Shaping a minibinder against a nucleotidyl transferase domain

The starting design is a helical minibinder of 87 residues, lying along a helix and nearby loops of its target, a polymerase nucleotidyl transferase domain-containing protein from Gammaproteobacteria. All structures and binding effects here are computed estimates, untested by experiment.

Target: MDQAALAKRIGEVLREVPGVGSAFLGGSHGRDEADPYSDVDVYVVVANADDVSDVLTRVSQVLQRIAPILFSKTLPNARTINCITDDWLRFDLTVVNGFELAFLTGGKVKPLFDELGLSEPLSKAKPSPSQPTPEALLDIVNEFIRVLGLSVVVQGRNVTS

Starting binder: MKESVVQFLFQVFFYFGTQEQTQELYKMLMNPEEFDLDSLFKLVMGVLEQIAENQGDEEALKYLEEIKKLSPEEFFDNLEKFVERIQ

The binder's first helix meets target N77, R79, F103, L104 and P134, and joins helices 3 to 5 in covering the largely nonpolar stretch from target L137 to V153. Each candidate is compared with the baseline, the best design so far.

Is a candidate with S to P at position 4, F to D at 14, L to F at 79 and I to L at 86 a poorer binder than the baseline? Yes, it is predicted to be poorer. Binder F14 rests against target R79, T94 and L104, with a backbone hydrogen bond to N77, whereas aspartate only grazes Q131. Positions 79 and 86 keep their partners and position 4 has none, so the lost ring is the likeliest cause.

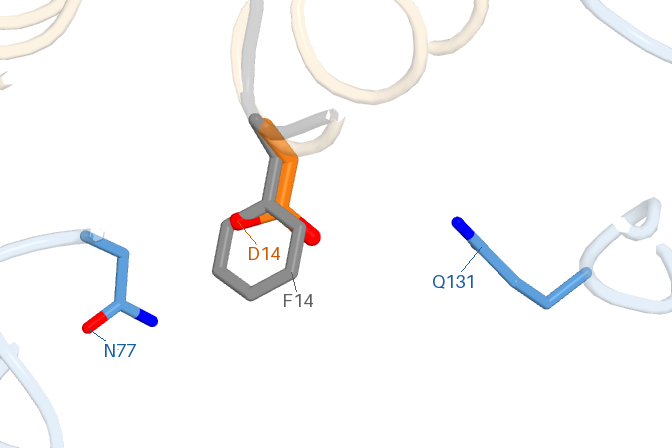
F to D at position 14 near target N77 and Q131, the old binder overlaid on the new pose, with the old side chain gray, the new orange and target residues blue. Dashes in these pictures mark polar contacts in a single prediction; the text counts only contacts that most of the models share.

Do L to Y at position 48, L to F at 70, F to N at 75 and L to K at 79 tighten or loosen binding? They are predicted to loosen it greatly, and no reliable placement emerges. Binder L70, F75 and L79 originally cover target F144, L148 and V152. Polar replacements at 75 and 79 probably suit that greasy surface poorly, though the larger rings may contribute.

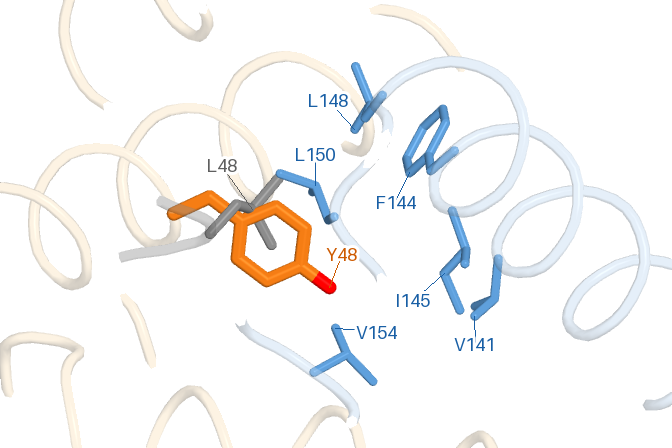
L to Y at position 48 near target V141, F144 and I145.

What affinity change is expected from F to L at position 14, F to Y at 16, N to A at 54 and L to M at 70? A decrease. Binder L14 touches target E100 and L104 but loses N77, R79 and T94. Y16 trades target L137 for L75 and hydrogen-bonds to the P134 backbone, A54 meets P76, and M70 keeps its partners. Suspicion again falls on position 14, without proof.

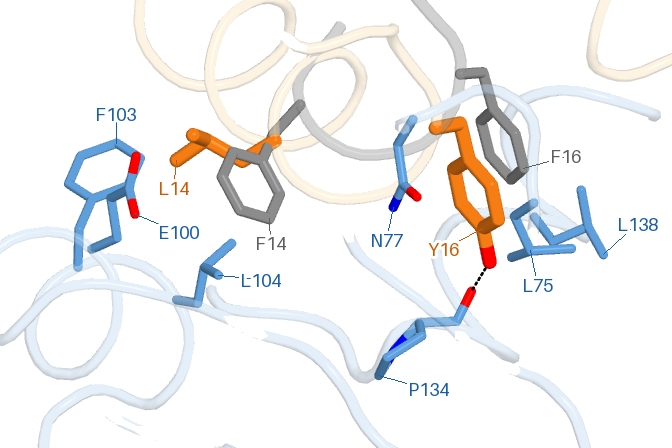
F to L at position 14 and F to Y at 16 near target N77, L104, P134 and L138.

Does Q to M at position 87 make a poorer binder? No, the prediction is about equal. Either side chain at the binder's tip merely brushes target P129.

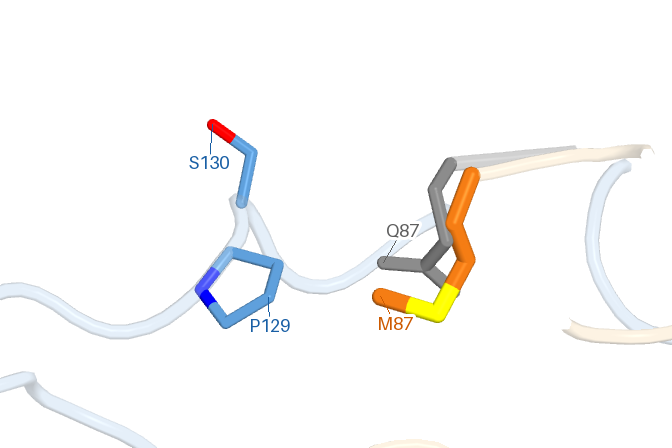
Q to M at position 87 near target P129 and S130.

Would Y to W at position 15, M to E at 30, A to N at 60 and Y to L at 63 bind more tightly or more loosely? More tightly, by prediction, and all four enter the baseline. The broader ring of binder W15 keeps target P134 and adds T94, while N60 reaches further against I145. L63 retains tyrosine's partners and E30 has none. Binder F14 and Y26 also engage target E100. Fuller packing may explain the gain, but no single substitution can claim it.

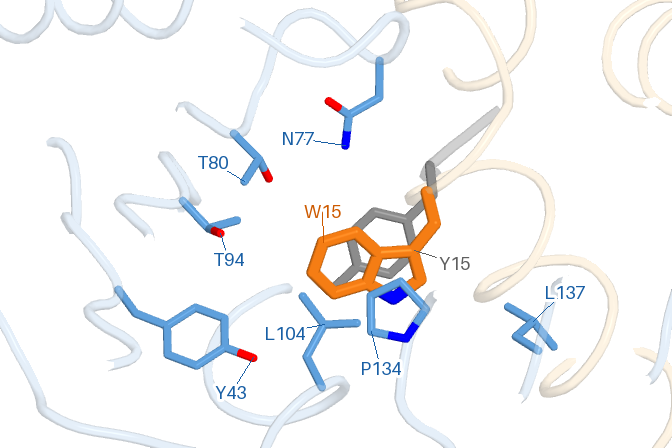
Y to W at position 15 near target T94, L104 and P134.

How should affinity change with K to E at position 81? Hardly at all, by prediction. This helix 5 position has no lasting target contact with either charge.

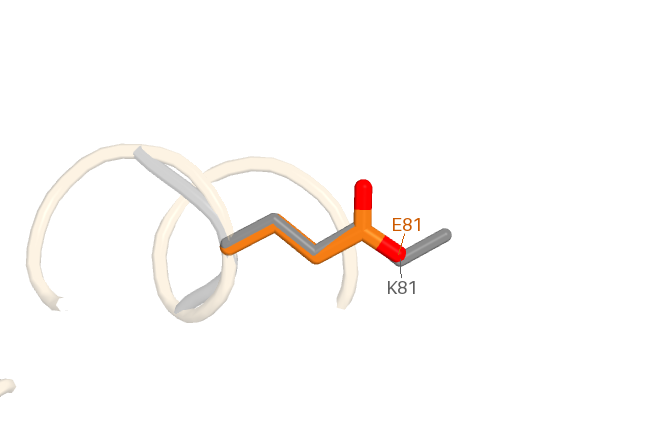
K to E at position 81, with no target residue near enough to draw.

Is the candidate with E to Q at position 66 a poorer binder? No, it is modeled as equivalent. Both side chains lie against target V152 and V153, which offer no partner for a charge.

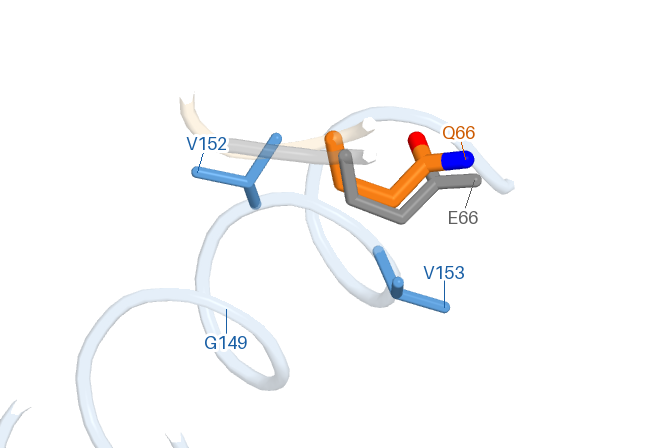
E to Q at position 66 near target V152 and V153.

Does T to L at position 22 tighten or loosen binding? It is predicted to tighten it, and joins the baseline. Threonine makes no lasting contact, while leucine just reaches target R79 and E100. Such light contact explains little; leucine's greater helix preference may steady binder helix 2.

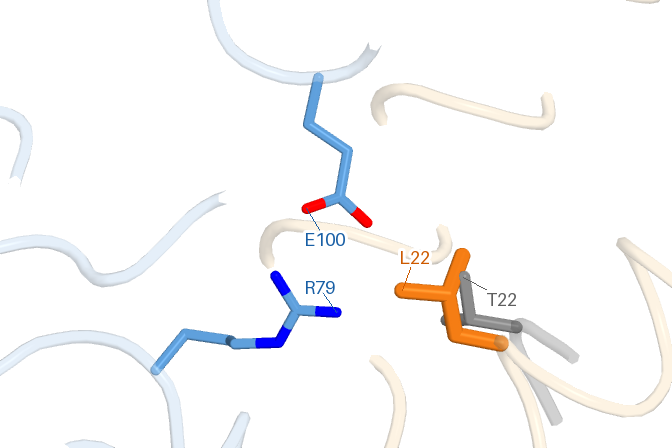
T to L at position 22 near target R79 and E100.

What is expected from L to Y at position 48, L to I at 63, F to D at 75 and F to M at 82? A large drop in affinity. The binder shifts, and all four positions lose touch with the target, including its F144 and L148. Aspartate beside those nonpolar residues is plausibly costly, and tyrosine may crowd position 48, but their effects cannot be separated.

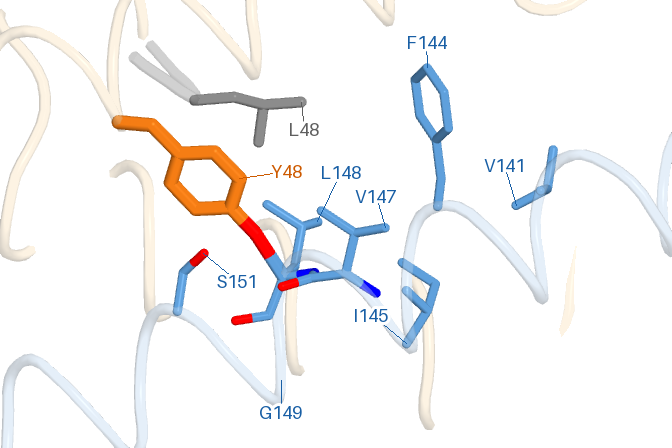
L to Y at position 48 near target V141, F144 and I145.

Does E to F at position 66 give a poorer binder? No, an equivalent one is predicted. The ring meets the same target valines, V152 and V153, so extra hydrophobic bulk seems to earn nothing here.

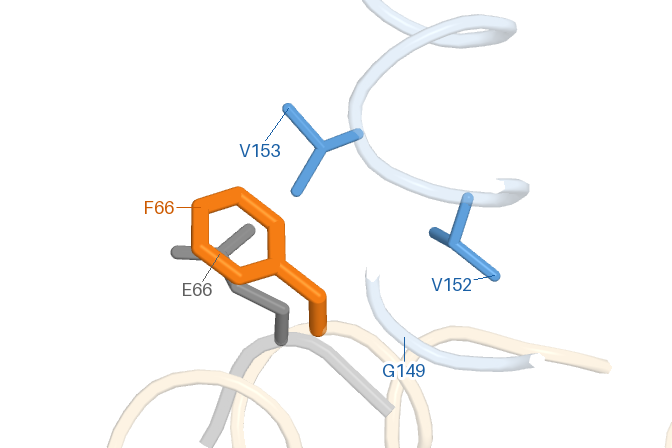
E to F at position 66 near target V152 and V153.

Will F to Y at position 10 hold the target more tightly or more loosely? More tightly in the model, so it is carried forward. The ring stays against target F99 and F103. Nearby, binder Q11 gains a hydrogen bond to the F103 backbone, F14 reaches F103 and Y26 leans on E100, although W15 leaves T94. The new hydroxyl shows no bond of its own, suggesting that it helps by settling its neighbors.

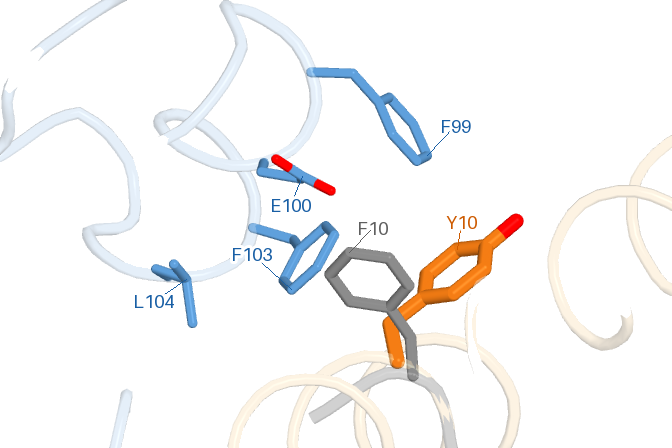
F to Y at position 10 near target F99 and F103.

What affinity change is expected for L to F at position 63? None to speak of. Like leucine, and tyrosine before it, phenylalanine covers target R146, G149 and L150.

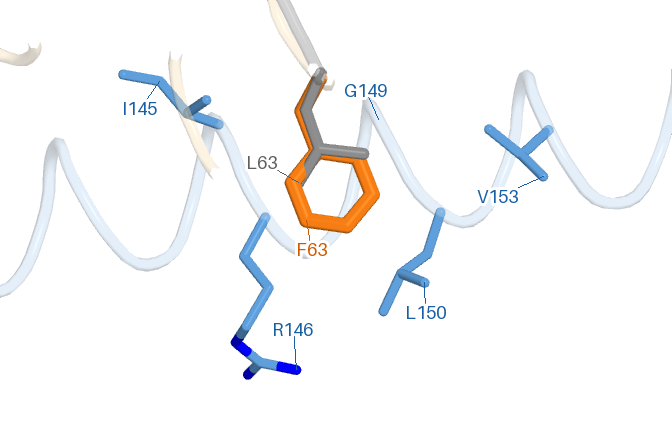
L to F at position 63 near target R146, G149 and L150.

Is the candidate with Q to P at position 19 a poorer binder? No, it is predicted to be comparable. Binder Q19 hydrogen-bonds to target R79 and the N77 backbone, whereas proline simply rests against N77. Those bonds may add little, or proline's rigidity may compensate.

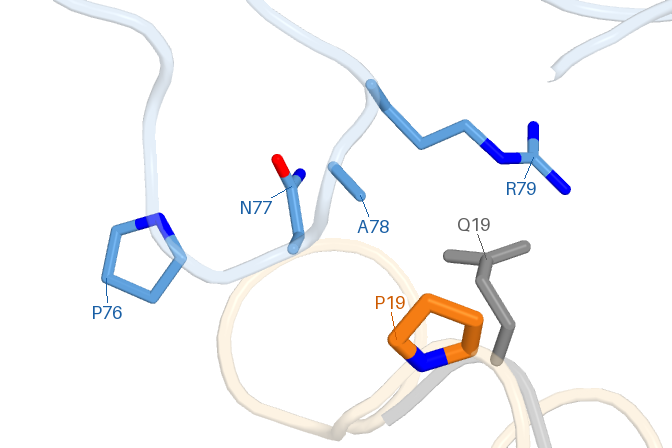
Q to P at position 19 near target N77 and R79.

Do Y to F at position 10, W to Y at 15, F to Y at 16 and Y to F at 26 tighten or loosen binding? The prediction is far looser. Without its hydroxyl, binder position 26 loses its hydrogen bond to target E100 and retains only F99. Position 15 trades target L104 for L137, and binder Q11 loses its bond to F103. Y16 gains a bond to the P134 backbone, evidently too little to offset the rest.

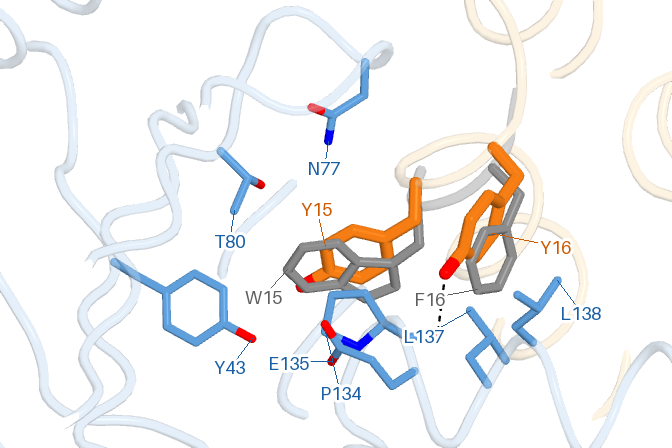
W to Y at position 15 and F to Y at 16 near target P134, L137 and L138.

What change is expected from Q to L at position 7, L to Y at 22, N to K at 78 and L to M at 79? Essentially none. Binder L7 meets target F103, and Y22 takes over the E100 hydrogen bond and F103 contact from Y26, which looks like an even exchange. K78 and M79 stay against target L148 and F144, respectively.

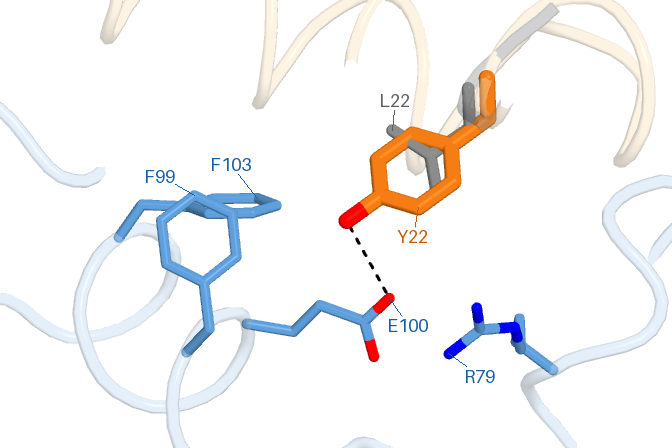
L to Y at position 22 near target E100 and F103.

Does F to Y at position 14 make a poorer binder? Yes, a far poorer one by prediction. Binder F14 nestles among target R79, T94, V96, E100, F103 and L104, with its backbone bond to N77; tyrosine keeps only L104. Binder Q11 and Q19 lose bonds to the target backbone too. The pocket apparently fits phenylalanine closely, with no room for a hydroxyl, consistent with the earlier losses involving aspartate and leucine.

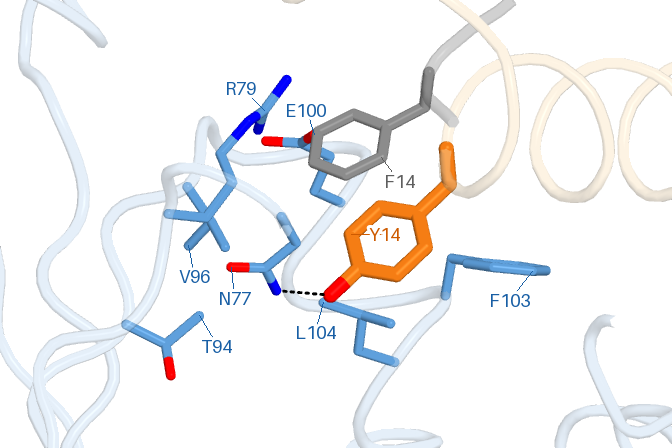
F to Y at position 14 near target R79, T94, V96, F103 and L104.

Would Q to S at position 7, L to K at 48, Q to E at 55 and L to F at 79 bind more tightly or more loosely? Far more loosely, the model predicts. Binder position 55 loses target L138 and its hydrogen bond to N142, F79 moves from F144 to I145 and G149, and binder I51 leaves V141. S7 gives up only a faint contact. New charges beside this nonpolar helix face may unseat the binder.

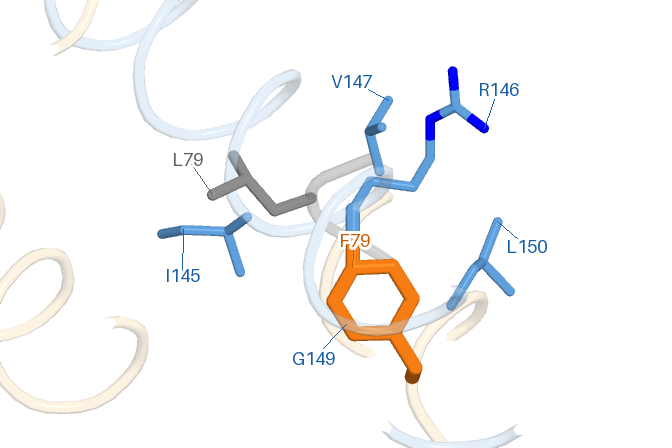
L to F at position 79 near target I145 and G149, with the old binder overlaid on the new pose.

The best design carries Y10, W15, L22, E30, N60 and L63. It is predicted to bind far better than the start, with a confidently modeled interface.

Final binder: MKESVVQFLYQVFFWFGTQEQLQELYKMLENPEEFDLDSLFKLVMGVLEQIAENQGDEENLKLLEEIKKLSPEEFFDNLEKFVERIQ

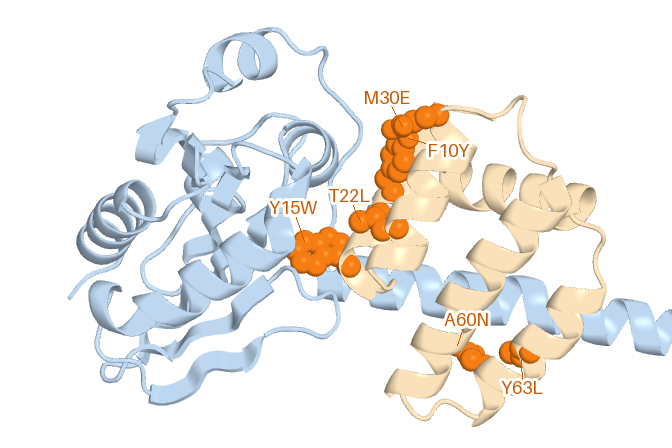
The final complex, with the target pale blue, the binder pale orange and side chains that differ from the start as orange spheres.

The predictions favor a binder that covers two patches. Around target T94, F103 and L104, they favor phenylalanine at binder position 14, supported by tyrosine at 10, leucine at 22 and a tyrosine hydroxyl for target E100. Tryptophan at 15 belongs to the best design, though it is never tested alone. Along target L137 to V153, they favor keeping nonpolar side chains at binder positions 8, 12, 16, 48, 51, 67, 70, 75, 79 and 82, with glutamine at 55 for target N142, on evidence from contacts and grouped substitutions. Binder positions 19, 63, 66, 81 and 87 tolerate the alternatives tried. The predictions argue most clearly against replacing F14, even with tyrosine, and more tentatively against bulk or charge at 48 and polar residues at 75.